Target, an ABM domain-containing protein: MLTVIATLSSENSDAERLLTELENLQQSSRQEVGCLRYELSVKNDAEQTTYLVSEQWASNEHFEAHKNAPHFKAFGDAVGAFITSTNIDVYKTIG

Starting nanobody binder, numbered sequentially: EVQLVESGGGLVQPGGSLRLSCAASGFSVDSWGTAWYRQAPGKGRELVAGIPKSGGIRYADSVKGRFTISRDNAKNTLYLQMNSLRPEDTAVYYCAAIYFDVNSPNFFTFYWGQGTLVTVSS

Computed backbone of the complex, before any changes:
């Protein structure tokens, strides 16, 4: 099992647009074989909004399939021009 | 190879206008996300205007109504029309291309031009 922790930030004025795209991505990702958890969280600062995506995948192969899915590509194409930062960490789930 | 070359910066009086150009090569400007960023002295780089690959054009609140981003796909060029310029618009302006690549560590690769200086003197 893999735990994936992703953070994505935008300026506060783009936060609603980013949330809409993240919700679409969440809905589609939850339908994928091997998606065990796909949760969204938010943190607001004075200058920017950061979303946390907490994911759990049954295997590395399931996560690789997710990265190549059409709905993931569509997400990247929609948000790339207004994302200010990203961070993706992949963990082996141990408990 | 991806290259971005900005031009059109210069010295202008408050209330004046400039048009920045960004000649792109190595990709088509309608195939990737594209944007203008700026960096004022002593500040971080900030988004000015962006055209995502899909979805709507985005403007920073500080330039909305004064600046217009556009592109000419036949010339493979991104533009920023800057009207009603103010001293606080003084910055180095950077053209950016954004490639979504699931094989990169953070999924987005940014390509930057060298920048063009805009000085608005009061």
């Amino acid at each position: 099992m893999l735990t994936v922790i992703a953070t994505l930030s935008s300026e506060n004025s783009d936060a609603e647009r980013l949330l809409t795209e993240l919700e679409n991505l969440q809905q589609s990702s939850r339908q994928e074989v091997g998606c065990l958890r796909y949760e969204l969280s938010v943190k607001n600062d004075a200058e920017q909004t950061t979303y946390l995506v907490s994911e759990q995948w049954a295997s590395n192969e399931h996560f690789e399939a997710h990265k190549n899915a059409p709905h993931f590509k569509a997400f990247g194409d929609a948000v790339g021009a207004f994302i200010t930062s990203t961070n993706i960490d992949v963990y082996k789930t141990i408990g | 190879e991806v290259q971005l070359v900005e031009s059109g910066g210069g010295l202008v009086q408050p209330g004046g206008s400039l048009r920045l150009s960004c000649a792109a090569s190595g990709f088509s400007v309608d195939s990737w996300g594209t944007a203008w960023y700026r960096q004022a002295p002593g500040k971080g780089r900030e988004l000015v205007a962006g055209i995502p690959k899909s979805g709507g054009i985005r403007y920073a609140d500080s330039v909305k109504g004064r600046f217009t981003i556009s592109r000419d796909n036949a010339k493979n060029t991104l533009y920023l029309q800057m009207n009603s310029l103010r001293p606080e618009d003084t910055a180095v302006y950077y053209c950016a291309a954004i490639y979504f690549d699931v094989n990169s560590p953070n999924f987005f690769t940014f390509y930057w031009g060298q920048g063009t200086l805009v000085t608005v003197s009061s």

All structures and binding outcomes here are computed predictions, not measurements.

## Variant 1

Q: Binder Pro52 touches target Ala81, Phe107 meets target Lys67, Phe72 and Ile88, and Phe108 covers target Gly76, Gly80 and Thr86. Do p.Pro52Gly, p.Phe107His and p.Phe108Ile make a better or worse binder?

A: A far worse one, by prediction. No reliable complex emerges, perhaps because two hydrophobic rings are lost.

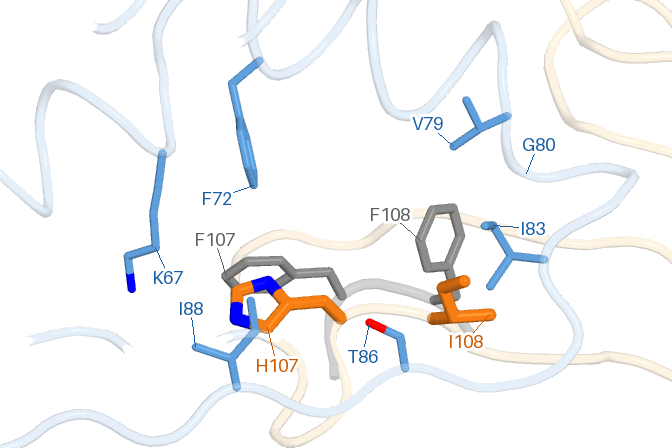
Swaps p.Phe107His and p.Phe108Ile (old side chains gray, new orange) near target Phe72, Gly80 and Ile88 (blue). Each close-up shows one of several predicted models, with close polar atoms joined by dashes; the text goes by what most predictions agree on, which may be fewer bonds.

## Variant 2

Q: Binder Pro52 contacts target Ala81, and Phe100 lies against target Phe72, Lys73 and Gly76. Is binding lost with p.Pro52Met and p.Phe100Leu?

A: Yes, predicted binding declines sharply. The binder's placement becomes uncertain; leucine may cover this helix poorly, or methionine may crowd it.

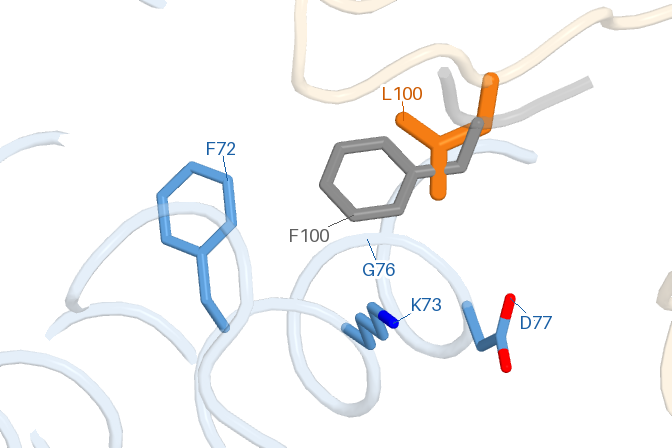
Swap p.Phe100Leu beside target Phe72, Lys73 and Gly76.

## Variant 3

Q: Binder Lys53 touches target Asp77 near positive Lys73, and Phe107 meets target Lys67, Phe72 and Ile88. Is p.Lys53Arg with p.Phe107Tyr worth pursuing?

A: Not for predicted binding, which is about unchanged, so the baseline stays. Arg53 makes a salt bridge and backbone hydrogen bond with target Asp77, while Tyr107 keeps the same partners.

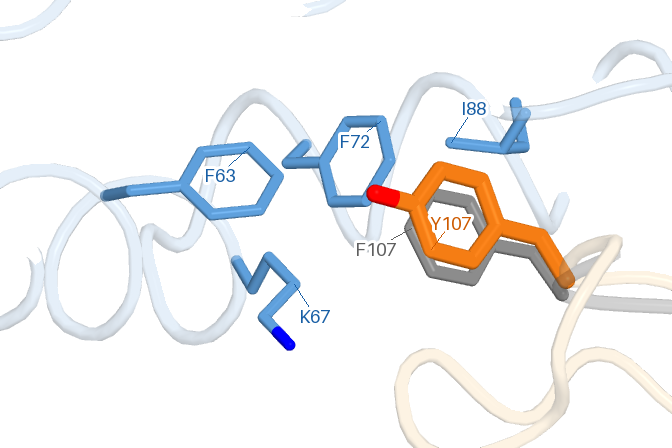
Swap p.Phe107Tyr among target Lys67, Phe72 and Ile88.

## Variant 4

Q: Binder Ser54 shares a backbone hydrogen bond with target Asp77, and Phe100 rests on target Phe72, Lys73 and Gly76. Would p.Ser54Pro and p.Phe100Met make the binder better?

A: Probably not; it looks far worse, with no dependable modelled complex. Proline's missing amide hydrogen or the lost ring could be responsible.

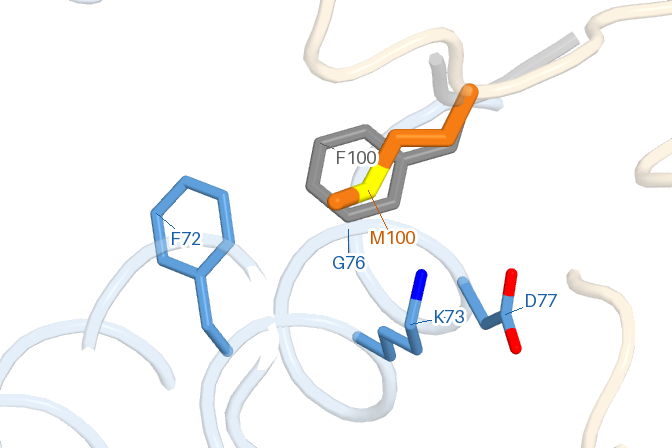
Swap p.Phe100Met against target Phe72, Lys73 and Gly76.

## Variant 5

Q: In the binder's CDR3 loop, Val102 and Phe107 touch target Lys67 and Phe72, with Phe107 also reaching target Ile88. Do p.Val102Pro and p.Phe107Tyr make a better or worse binder?

A: A far better one, by prediction, and it becomes the baseline. Both positions keep their partners, and binder Phe108 gains target Val79. Proline may stiffen the loop in its bound shape, though neither swap is tested alone.

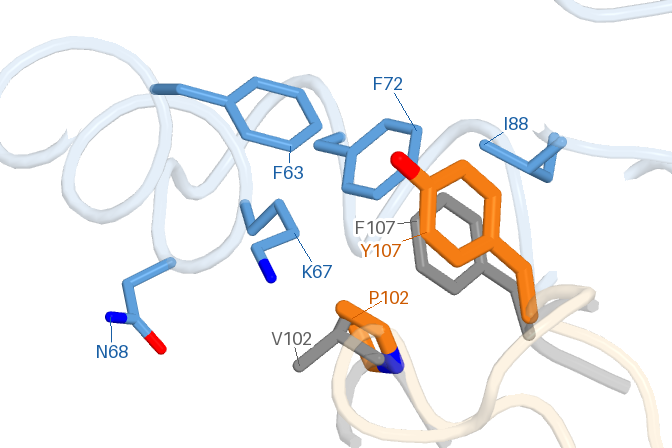
Swaps p.Val102Pro and p.Phe107Tyr around target Lys67, Phe72 and Ile88.

## Variant 6

Q: Binder Gly33, in CDR1, grazes target Ala81, while Asn103 skims target Glu64 and Lys67. Is binding lost with p.Gly33Val and p.Asn103Glu?

A: Yes, computed binding falls steeply. Val33 presses on target Gly80 and Ala81; Glu103 pairs with target Lys67 but approaches negative Glu64. Binder Ser54 and Gly56 lose backbone hydrogen bonds, suggesting that added bulk or repulsion displaces CDR2.

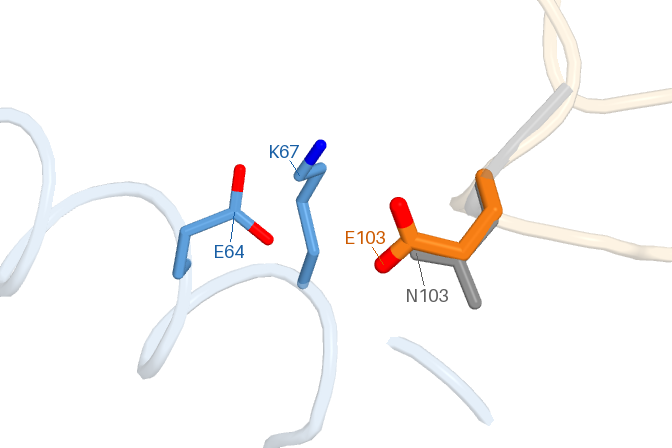
Swap p.Asn103Glu near target Glu64 and Lys67.

## Variant 7

Q: Binder Lys53 and Ser54 both hydrogen-bond to the backbone of target Asp77. Is p.Lys53Arg with p.Ser54Asn worth pursuing?

A: No, it is predicted to bind far worse. Both bonds persist, Asn54 settles against target Asp77, and binder Tyr107 loses target Lys67. These small shifts hardly explain the drop.

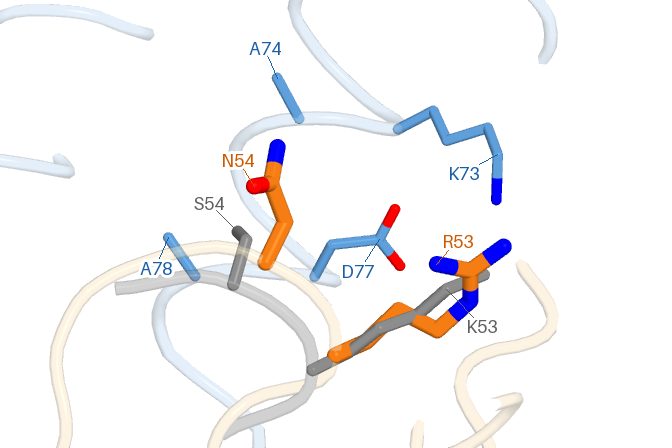
Swaps p.Lys53Arg and p.Ser54Asn beside target Lys73, Asp77 and Ala78.

## Variant 8

Q: Binder Ser54 bonds to target Asp77, and Phe110 touches target Thr84. Would p.Ser54Asn and p.Phe110Trp make the binder better?

A: Probably, yes; the prediction improves, and both join the baseline. Asn54 adds contact with target Asp77, Trp110 spans target Ile83, Thr84 and Ser85, and binder Phe108 gains target Ile83. The larger ring plausibly covers this strand more fully.

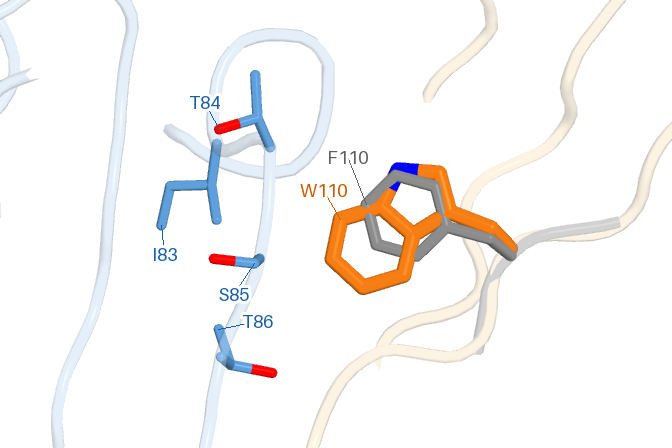
Swap p.Phe110Trp along target Ile83, Thr84 and Ser85.

## Variant 9

Q: Binder Pro52 touches target Ala78 and Ala81, and Phe108 covers target Gly76, Gly80, Ile83 and Thr86. Do p.Pro52Thr and p.Phe108Leu make a better or worse binder?

A: A far worse one, as modelled. Thr52 trades target Ala81 for Phe82, Leu108 misses target Gly76, and binder Asn54 and Gly56 lose backbone hydrogen bonds. A flat ring may better suit the helix surface that glycines leave exposed.

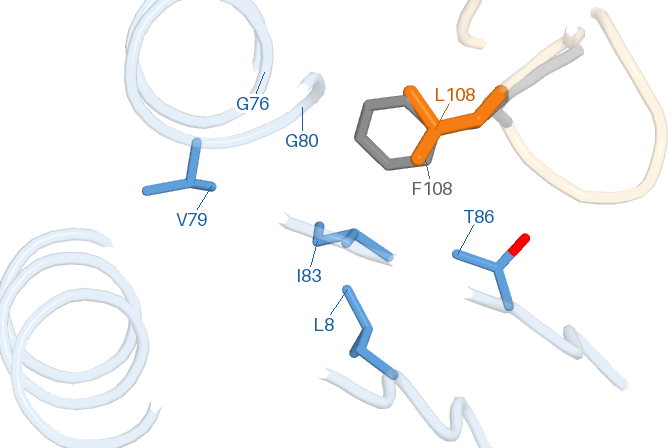
Swap p.Phe108Leu facing target Gly76, Gly80, Ile83 and Thr86.

## Variant 10

Q: Binder Asn54 bonds to target Asp77, and Tyr107 nestles among target Lys67, Phe72 and Ile88. Is binding lost with p.Asn54Glu and p.Tyr107Arg?

A: Yes, predicted binding drops greatly, leaving no trustworthy arrangement. Repulsion is plausible: glutamate would face target Asp77, and arginine target Lys67.

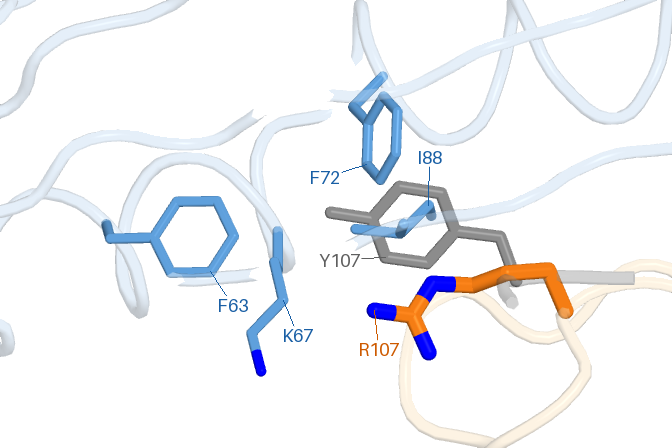
Swap p.Tyr107Arg near target Lys67, Phe72 and Ile88.

## Variant 11

Q: Binder Gly55 and Ile57 brush target Arg17, while Asn106 lies along target Thr86 and Asn87, hydrogen-bonding to Thr86 and the Ile88 backbone. Is combining p.Gly55Asn, p.Ile57Arg and p.Asn106Ser worth pursuing?

A: No, expected binding is far worse. Asn55 bonds to target Arg17 and Ala78, Arg57 finds no lasting partner, and Ser106 retains only its backbone bond to target Thr86. Serine may be too short to grip the strand.

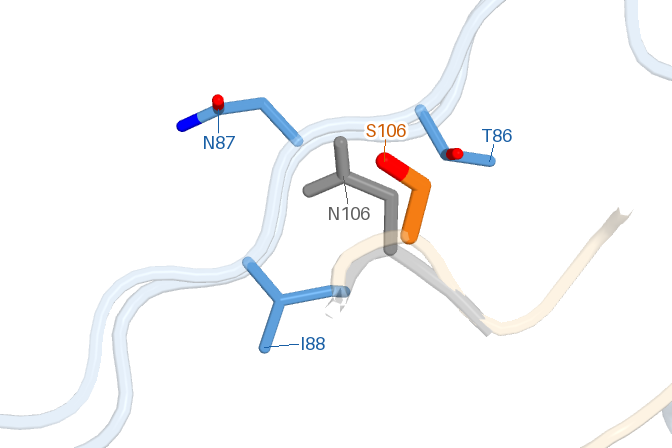
Swap p.Asn106Ser beside target Thr86, Asn87 and Ile88.

## Variant 12

Q: Binder Lys53 forms a salt bridge with target Asp77, Pro105 grazes target Ile88, and Asn106 holds target Thr86 through Ile88. Would p.Lys53Asn, p.Pro105His and p.Asn106Val make the binder better?

A: Probably not; the prediction is far worse. Asn53 hydrogen-bonds to target Asp77 and His105 to target Ile88, but the salt bridge disappears. Val106 keeps only its backbone bond, and binder Trp110 loses target Thr84 and Ser85, suggesting a loosened hold on the strand.

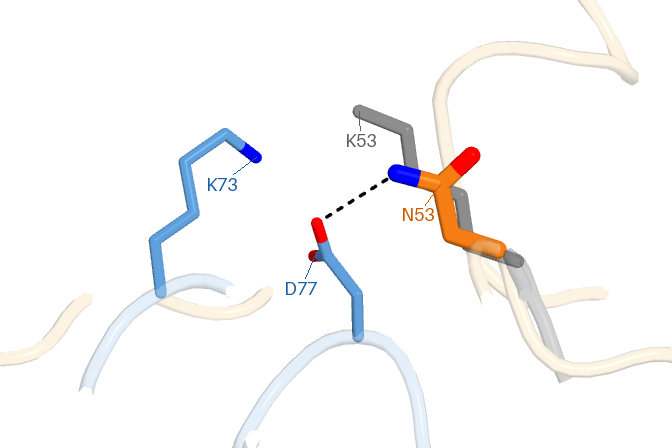
Swap p.Lys53Asn near target Lys73 and Asp77.

## Variant 13

Q: Binder Pro52 touches target Ala78 and Ala81, Lys53 pairs with target Asp77, and Tyr99 lacks a consistent target partner. Do p.Pro52Ala, p.Lys53Arg and p.Tyr99Lys make a better or worse binder?

A: A better one, by prediction; all three enter the baseline. Ala52 keeps target Ala78, Arg53 preserves the salt bridge, and Lys99 remains unengaged. Binder Asn54 gains target Ala78, while Gly56 loses its bond to target Arg17. The contacts leave the gain unexplained, but Arg53 with Asn54 fares badly in variant 7, so context appears to matter.

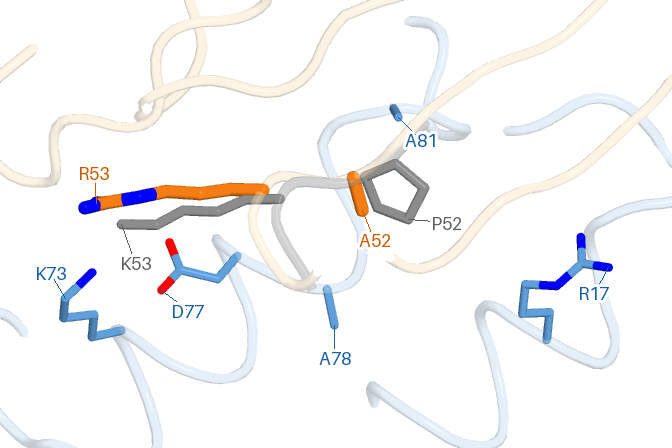
Swaps p.Pro52Ala and p.Lys53Arg beside target Asp77, Ala78 and Ala81.

## Variant 14

Q: Binder Arg53 pairs with target Asp77, and Tyr107 contacts target Lys67, Phe72 and Ile88. Is binding lost with p.Arg53Lys and p.Tyr107Gly?

A: Yes, modelled binding declines sharply. Lys53 lacks the salt bridge here, and Gly107 merely brushes target Ile88. Since earlier baselines tolerate lysine, the missing ring seems the likelier cause.

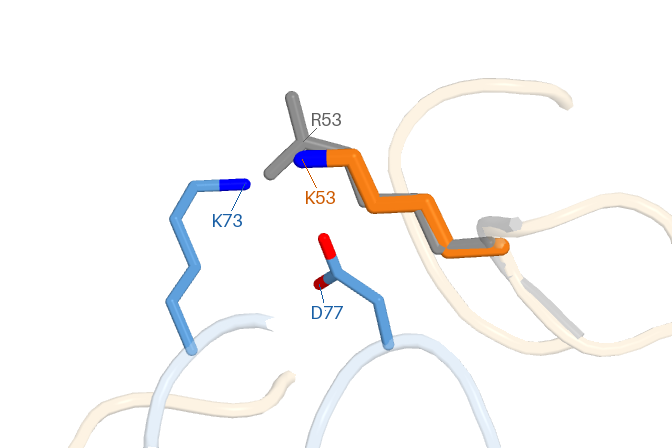
Swap p.Arg53Lys near target Lys73 and Asp77.

## Variant 15

Q: Binder Gly50 and Ile51 skim target Ala81, and Arg53 pairs with target Asp77. Is combining p.Gly50Ala, p.Ile51Leu and p.Arg53Lys worth pursuing?

A: No, computed binding is far worse. Leu51 and Lys53 preserve their contacts, binder Ala50 and Ile98 press on target Ala81, and Phe108 loses target Val79. The added methyl might wedge the surfaces apart, though the evidence is thin.

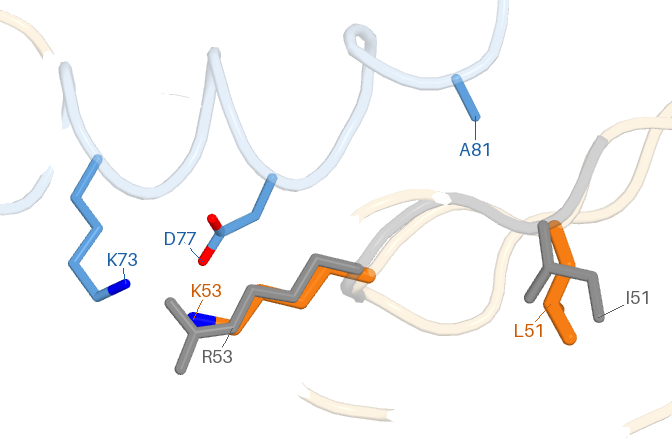
Swaps p.Ile51Leu and p.Arg53Lys with target Lys73, Asp77 and Ala81.

## Variant 16

Q: Binder Pro102 and Tyr107 share target Lys67 and Phe72, Tyr107 reaches target Ile88, and Trp110 spans target Ile83 through Ser85. Would p.Pro102Val, p.Tyr107Gly and p.Trp110Phe make the binder better?

A: Probably not; it looks far worse, and no convincing complex is predicted. Valine and phenylalanine both fit the starting interface, so suspicion falls mainly on Gly107.

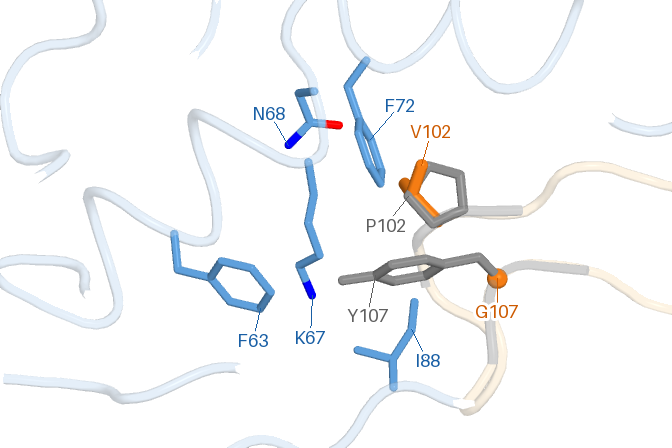
Swaps p.Pro102Val and p.Tyr107Gly around target Lys67, Phe72 and Ile88.

## What the predictions favor

The best design overall is variant 13: EVQLVESGGGLVQPGGSLRLSCAASGFSVDSWGTAWYRQAPGKGRELVAGIARNGGIRYADSVKGRFTISRDNAKNTLYLQMNSLRPEDTAVYYCAAIKFDPNSPNYFTWYWGQGTLVTVSS

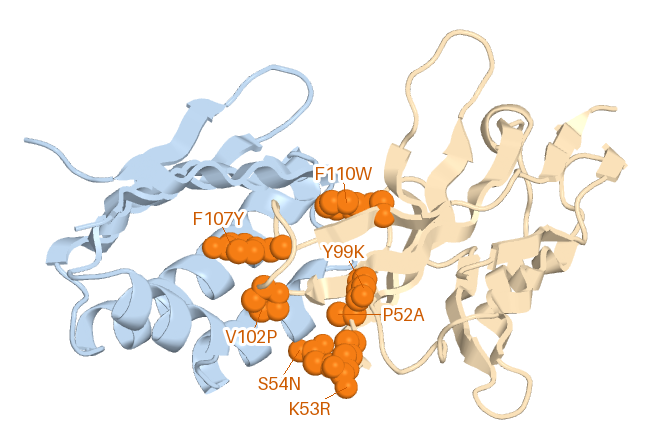
The final complex, with the target pale blue, the binder pale orange and side chains changed from the start as orange spheres.

The predictions favor an aromatic CDR3: binder Phe100 and Phe108 against the target helix around Gly76, Tyr107 beside target Phe72, and Trp110 along target Ile83 through Ser85. Binder Pro102 may steady the loop, while Asn106 hydrogen-bonds to the target strand.

In CDR2, they favor compact Gly50 and Ala52, Arg53 and Asn54 engaging target Asp77, and Arg58 pairing with target Asp14.

Because swaps come in groups, individual preferences remain inferences. The predictions discourage stripping rings from binder positions 100, 107 and 108, replacing Asn106, enlarging Gly33 or Gly50, and introducing like charges beside target Glu64, Lys67 or Asp77.